# Nanobody side chains against a CENP-V/GFA domain protein

This site posed a problem of mixed chemistry: nonpolar side chains on strands lay beside charged residues and polar loops. A binder had to cover the former while replacing the hydrogen bonds that buried polar groups would otherwise make with water. The target was a CENP-V/GFA domain-containing protein from Pseudomonadota. All structures and binding outcomes here were computed, not measured.

Target sequence: MTRTGGCRCGAVRYTLSAEPVATRLCWCRDCQYWALGNAAVNIMVPRAAVTVQGEPRRWESLADSGNHMCRSFCGQCGTQVFSEALENTRHMVIRVGTLDDATGIAPTVVIWTDSAPSWAYIDPALKAFPRQPG

Starting nanobody: EVQLVESGGGLVQPGGSLTLSCAASGFFEGVFEMAWYRQAPGKKRELVAGIDIPGDIDYMDSVKGRFTISRDNAKNSVYLQMNSLRAEDTAVYYCAAGGADFLEDLYWGQGTLVTVSS

Computed backbone of the complex, before any changes:
Amino acid sequence: MTRTGGCRCGAVRYTLSAEPVATRLCWCRDCQYWALGNAAVNIMVPRAAVTVQGEPRRWESLADSGNHMCRSFCGQCGTQVFSEALENTRHMVIRVGTLDDATGIAPTVVIWTDSAPSWAYIDPALKAFPRQPG
Amino acid sequence: EVQLVESGGGLVQPGGSLTLSCAASGFFEGVFEMAWYRQAPGKKRELVAGIDIPGDIDYMDSVKGRFTISRDNAKNSVYLQMNSLRAEDTAVYYCAAGGADFLEDLYWGQGTLVTVSS
């Protein structure tokens, strides 16, 4: 199945030619910054399945793992689109809110629930982790 | 808590074979993907072979037909059977595994050296 998506203004577009490997809700503080105070919904996908049109801007940081994280966003409208660990050459993350049609995409896991604000609803059907699993 | 332990490296002549093993522990939900990367002196680390939960397997072009990745889900272990080894395969081989946090991030083993020389 091929899916399409992009930023709110259309300057960054992508196609996704494979089904997501995983779908997660994340309440970590970084994700709250990108999701306007809510949890982010992320899908992990094969890098080879993603074709990008346009030039997103990139913000890099060092993760606690020692890997170099790169978050991609539209420089015109600000929409967060991708997240990558540069050392992971197989998979990357797409922000689910940027998909044109997210039919059939649903998280089964929620992580970093310790960082969730008191008003957050955490669906009891989801497998929940207070921090990362492990 | 998350640990990846590689084994099986060594010295081998061209045309020989080795089997690398990697056991993963400390993952709560098990491992979403496992892969072997390698790094030769002075070169960037590169993907050799990977296997994920749907069972999709990929290989770098230069090892197709010579290397076989396999996985034992009960043991959270990944194996790399390396046949028809060449001098160009000399590198430190790293096991990598993906967990549940930051989906795209990887945990790394300490590496096992493979040397192919006559």
């Amino acid at each position: 199945m091929t899916r399409t998506g992009g930023c709110r203004c259309g300057a960054v577009r992508y196609t996704l030619s494979a089904e997501p490997v995983a779908t997660r809700l994340c309440w970590c503080r970084d994700c709250q910054y990108w999701a306007l105070g809510n949890a982010a919904v992320n899908i992990m996908v094969p890098r080879a399945a993603v074709t990008v049109q346009g030039e997103p801007r990139r913000w890099e940081s060092l993760a606690d793992s020692g890997n170099h994280m790169c978050r991609s966003f539209c420089g015109q409208c600000g929409t967060q689109v991708f997240s990558e660990a540069l050392e992971n050459t197989r998979h990357m993350v797409i922000r689910v809110g940027t998909l044109d049609d997210a039919t059939g995409i649903a998280p089964t896991v929620v992580i970093w629930t310790d960082s969730a604000p008191s008003w957050a609803y955490i669906d009891p059907a989801l497998k929940a982790f207070p921090r990362q699993p492990g | 808590e998350v640990q990846l332990v590689e084994s099986g490296g060594g010295l081998v002549q061209p045309g020989g074979s080795l089997t690398l093993s990697c056991a993963a522990s400390g993952f709560f939900e098990g491992v979403f993907e496992m892969a072997w990367y390698r790094q030769a002196p002075g070169k960037k680390r590169e993907l050799v072979a990977g296997i994920d939960i749907p069972g999709d397997i990929d290989y770098m072009d230069s090892v197709k037909g010579r290397f076989t990745i396999s996985r034992d889900n009960a043991k959270n272990s990944v194996y790399l059977q390396m046949n028809s080894l060449r001098a160009e395969d000399t590198a430190v081989y790293y096991c990598a595994a993906g967990g549940a946090d930051f989906l795209e991030d990887l945990y790394w083993g300490q590496g096992t050296l493979v040397t192919v020389s006559s």

Numbering ran sequentially along each chain, without an antibody scheme. Each variant carried binder mutations made on the running best, initially the starting nanobody.

## Variant 1: E104G + L106H

The binder bearing E104G + L106H was predicted to engage the target less tightly than the running best. In CDR3, E104 had hydrogen-bonded to target S83 and lain against target M69, E84, A85 and V93. Glycine kept only a backbone bond to target N88. Since binder H106 preserved leucine's contacts, the missing glutamate side chain seemed the likelier cause.

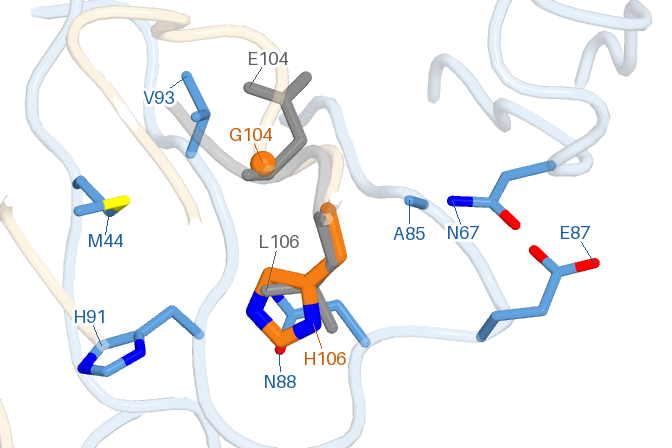
E104G + L106H near target N67, A85, N88 and V93, with old side chains gray, new ones orange and target residues blue. Throughout, dashed lines are the polar contacts of just the one model drawn; a bond that most other predictions lack is treated as absent in the text.

## Variant 2: G50Y + D101L + E104Q

Modelled binding after G50Y + D101L + E104Q was worse than that of the running best. Binder L101 reached target F129 and P133, and Q104 still bonded to target S83. In CDR2, Y50 settled against target R90, which lost its salt bridge to binder E33 and its contact with binder L47. That rearrangement may have outweighed a new salt bridge from binder D56.

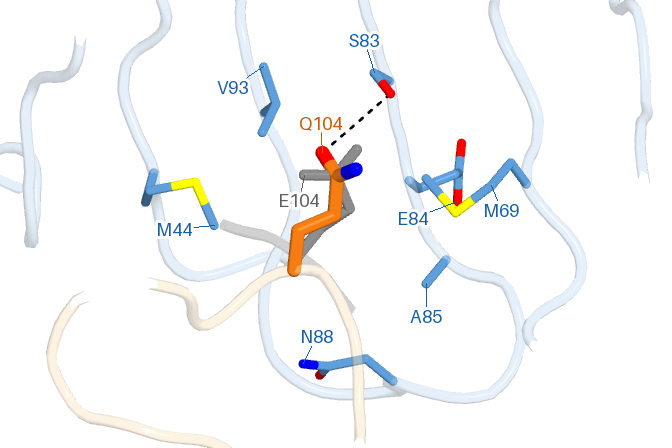
E104Q among target M44, M69, S83 and V93.

## Variant 3: A100M + E104H

In the A100M + E104H variant, predicted recognition of the target was about unchanged, and the start remained the running best. Histidine reproduced glutamate's contacts, suggesting that a negative charge was dispensable there. Binder M100 gave up alanine's contacts with target R24 and P133, although binder F102 picked up the proline.

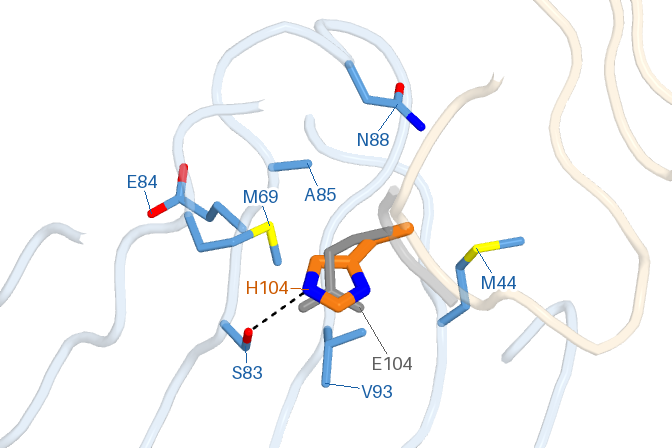
E104H among target M69, S83, A85 and V93.

## Variant 4: F32Y + D101Y

Introducing F32Y + D101Y gave an improvement in predicted binding, and both were carried forward. Binder D101 had touched target Q132, whereas tyrosine covered target A22, V109 and F129 and bonded through its backbone to target R24. Burying nonpolar surface under a ring plausibly helped. However, CDR1 position 32 also moved from target M44 to V21, so the credit could not be assigned.

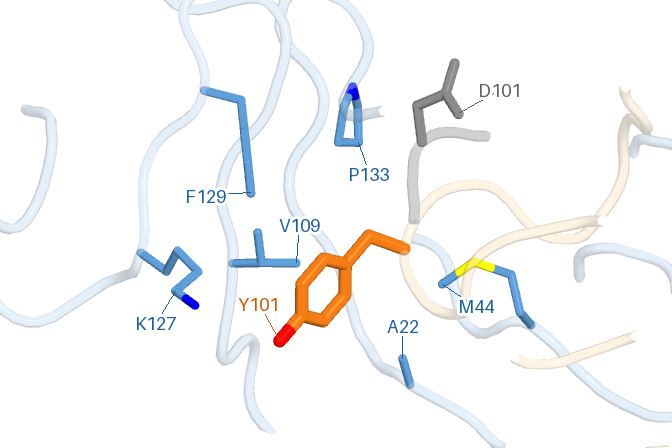
D101Y near target A22, V109 and F129, with the old binder laid onto the new pose.

## Variant 5: Y32V + D58G

Y32V + D58G led to a large loss in predicted affinity. Valine retained the contact with target V21 and added M44. Glycine, however, removed the salt bridge from CDR2 to target R90, and depriving that arginine of a countercharge was the more plausible cost.

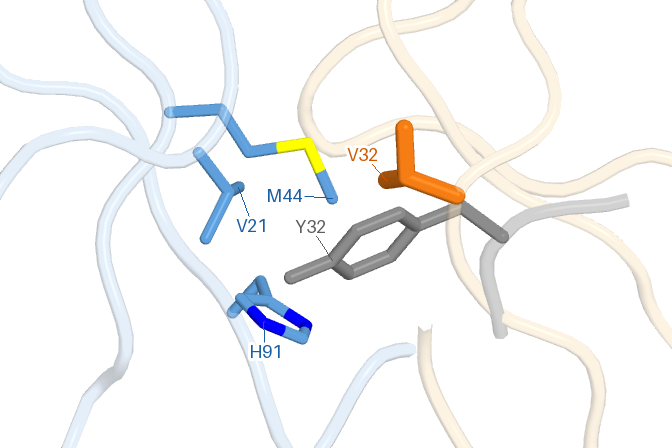
Y32V beside target V21, M44 and H91.

## Variant 6: A100I + Y101K

The binder bearing A100I + Y101K was predicted to engage the target more tightly, and became the running best. Binder A100 had only grazed the surface, while isoleucine met target Q132 and made a backbone hydrogen bond to target R24. Lysine kept its own backbone bond to that arginine but left tyrosine's nonpolar patch for target C28 and Q132. The two neighbours may have worked as a pair.

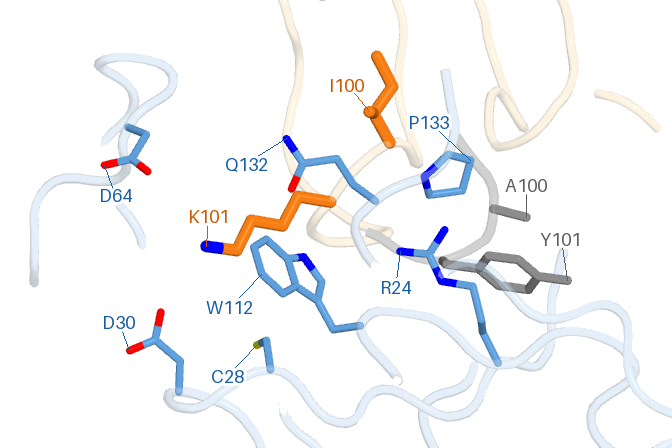
A100I + Y101K near target R24, C28 and Q132, with the old binder laid onto the new pose.

## Variant 7: E29R + I51V

Computed binding after E29R + I51V was far worse than that of the running best, and no reliable pose emerged. Binder E29 had only brushed target K127, as binder I51 had target R90. An acid near that lysine may have been useful, but such faint contacts did not explain so large a decline.

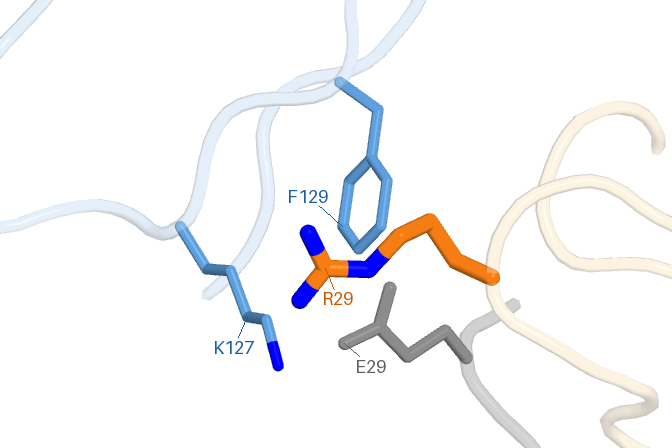
E29R near target K127 and F129.

## Variant 8: E29I + D105W

In the E29I + D105W variant, predicted recognition was far poorer, and the binder could not be placed with confidence. Binder D105 had hydrogen-bonded to target S65 and N67, a role that a bulky indole seemed unlikely to fill. The acid near target K127 was also removed again, leaving two possible causes.

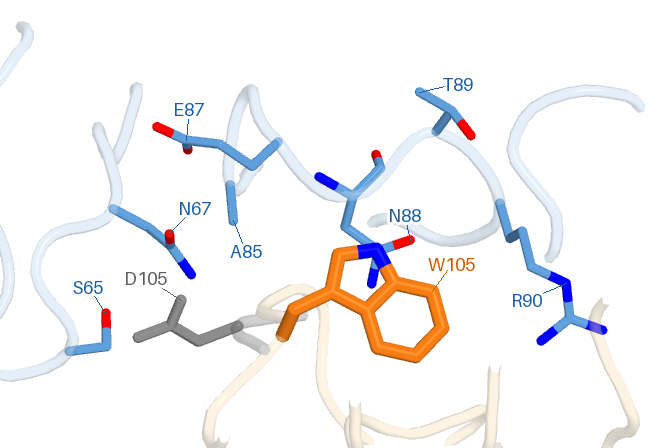
D105W near target S65 and N67, with the variant laid onto the earlier pose.

## Variant 9: D56L + L103F

Introducing D56L + L103F brought a steep decline in predicted binding. Binder L103 had nestled against target R24, N42, M44 and V93. Phenylalanine added target A22 and I43, while binder L56 gained a backbone bond to target R90. Yet binder E33 lost target M44 and binder I100 lost target Q132, so the ring perhaps won its contacts by displacing neighbours.

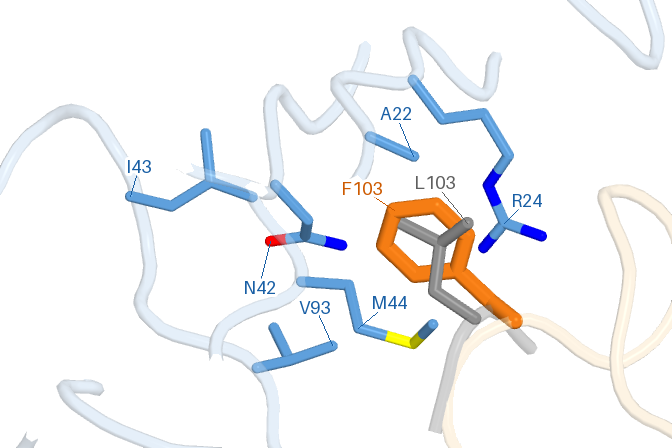
L103F among target R24, N42, M44 and V93.

## Variant 10: I100Q + L103Y

I100Q + L103Y produced a large predicted affinity loss. Tyrosine kept leucine's partners and hydrogen-bonded to the backbone of target N42. Glutamine surrendered isoleucine's hold on target R24 and Q132, and binder G99 lost its backbone bond to the same arginine. Either crowding by the ring or removal of isoleucine could have unsettled CDR3.

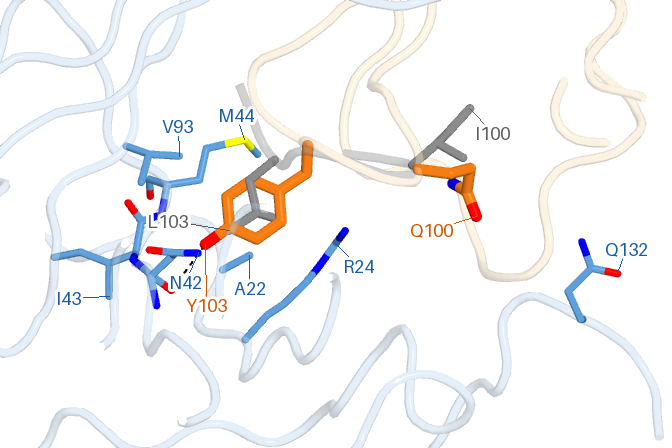
I100Q + L103Y near target R24, N42, M44 and Q132.

## Variant 11: K101Q + D105M

The binder bearing K101Q + D105M was expected to engage the target far less tightly than the running best, and its pose was uncertain. Methionine could hardly replace aspartate as a hydrogen-bond partner for target S65 and N67. Losing the lysine that had rested on target C28 and Q132 may also have mattered.

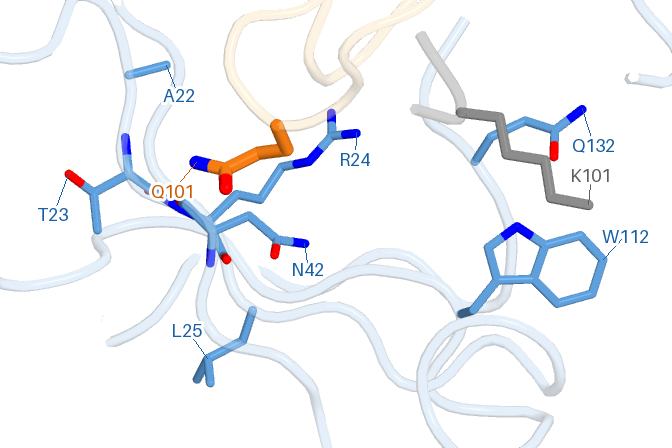
K101Q near target R24, W112 and Q132, with the variant laid onto the earlier pose.

## Variant 12: E33D + G99L + K101Y

Predicted binding after E33D + G99L + K101Y was better than that of the running best, and all three were kept. The pose shifted. Binder Y101 left lysine's site for target A22, V109, K127 and F129, while L99 traded glycine's backbone bond to target R24 for packing against target P133. The shorter binder D33 retained the salt bridge to target R90 but lost hydrogen bonds to target N88 and H91.

Broader nonpolar burial was a plausible benefit. Since tyrosine had earlier been replaced in an improved variant, its value probably depended on its neighbours.

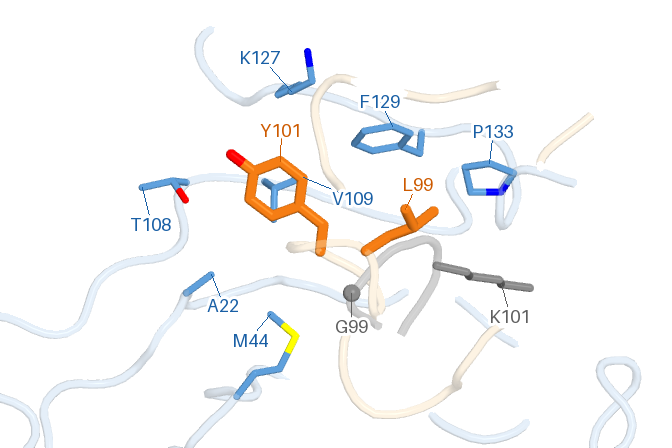
G99L + K101Y near target A22, V109, F129 and P133, with the old binder laid onto the new pose.

## Variant 13: I51Y + Y101I

In the I51Y + Y101I variant, modelled recognition was much poorer. Binder position 51 remained at the fringe of target R90. Binder I101 kept target F129 and reached I111 and P133, but abandoned target A22, V109 and K127, and binder L99 lost its proline contact. A short, branched side chain apparently could not span the patch that tyrosine had covered.

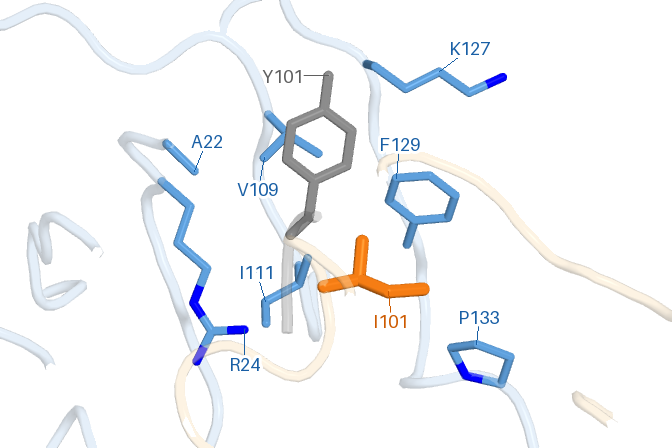
Y101I among target A22, V109, I111 and F129.

## Variant 14: D58E + L103H + Y107W

Introducing D58E + L103H + Y107W caused a sharp decline in predicted binding, with no dependable pose. All three binder positions had been engaged: D58 with target R90, L103 with target V21, M44 and H91, and Y107 through hydrogen bonds to target Q132 and P133. A longer acid, a polar ring replacing leucine or a missing hydroxyl could each have contributed.

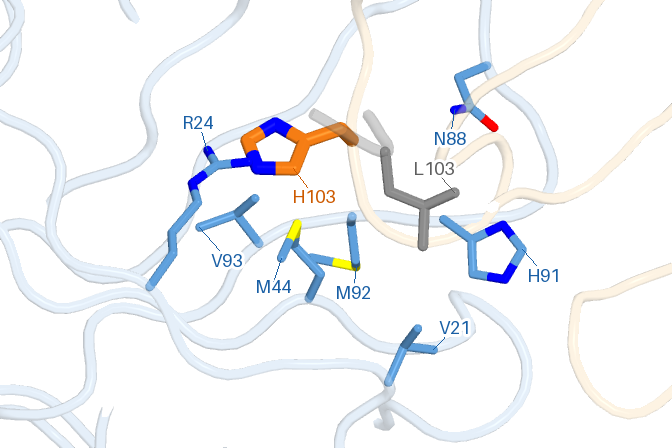
L103H near target V21, M44 and H91, with the variant laid onto the earlier pose.

## Variant 15: F27I + L106K

F27I + L106K resulted in a large loss of predicted affinity and left the binding geometry unresolved. Binder F27 had made no lasting contact, whereas L106 had leaned on target N88 and bonded through its backbone to target N67. Lysine may have been costly to desolvate there, though a change in CDR1 shape was also possible.

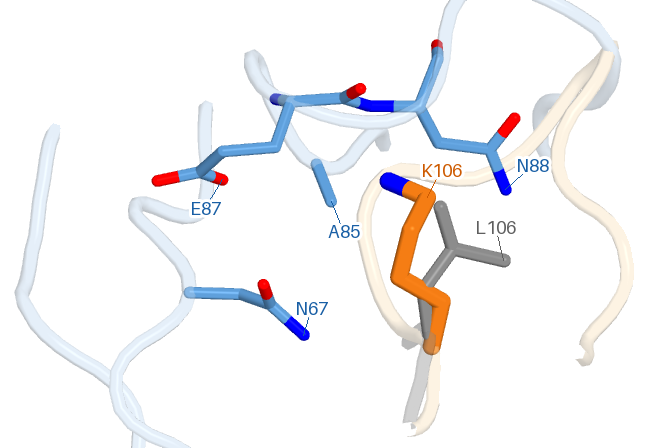
L106K near target N67, E87 and N88, with the variant laid onto the earlier pose.

## Variant 16: F102S + D105Q

The binder bearing F102S + D105Q was predicted to engage the target less tightly than the running best. Binder F102 had covered target I111, F129, R131, Q132 and P133, while serine offered only hydrogen bonds to the last two. Binder Q105 kept the bond to target S65, but both it and binder W108 lost their bonds to target N67. Reduced burial and a thinner polar network probably shared the cost.

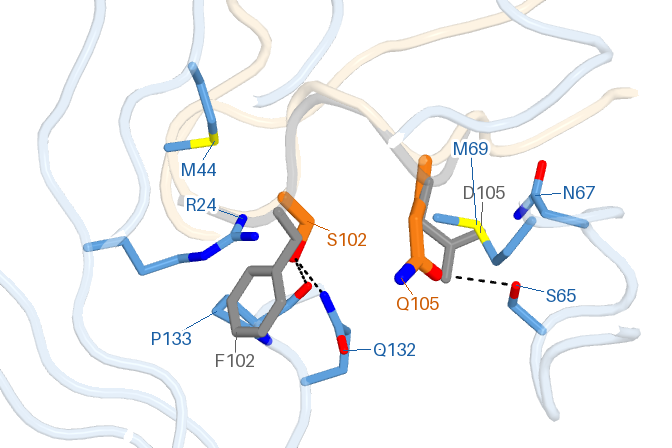
F102S + D105Q near target S65, N67, Q132 and P133.

## What the target asked of a binder

The overall best was variant 12, predicted to bind far better than the start. Its net mutations were F32Y + E33D + G99L + A100I + D101Y.

Final sequence: EVQLVESGGGLVQPGGSLTLSCAASGFFEGVYDMAWYRQAPGKKRELVAGIDIPGDIDYMDSVKGRFTISRDNAKNSVYLQMNSLRAEDTAVYYCAAGLIYFLEDLYWGQGTLVTVSS

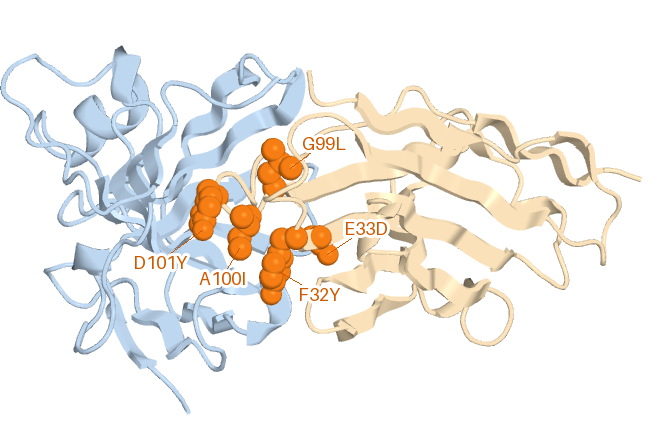
The final complex, with the target pale blue, the binder pale orange and side chains that differ from the start as orange spheres.

Because mutations always came in groups, preferences at single positions remained inferences. The predictions favored a CDR3 with a broad nonpolar face. In the final pose, aromatic Y101 and F102 covered the region around target V109, I111 and F129, while aliphatic L99 met target P133, I100 met target V21, and L103 lay against target V21 and M44.

Around that face, they favored closely matched polar partners. Short binder acids D33 and D58 paired with target R90, binder E29 with target K127, and binder E104 with target R24. Binder D105 hydrogen-bonded to target S65 and N67, binder Y107 to target Q132, and framework Y37 and W108 to target T89 and N67, respectively.

The predictions argued against rings at binder position 103 and against replacing binder E29, D58 or D105, each of which was altered only in poorer variants. Stripping the side chain at binder position 102 or 104, or putting lysine at 106, also looked unfavorable. Overall, they favored adding nonpolar coverage while keeping the partners of target R90, S65 and N67 in place.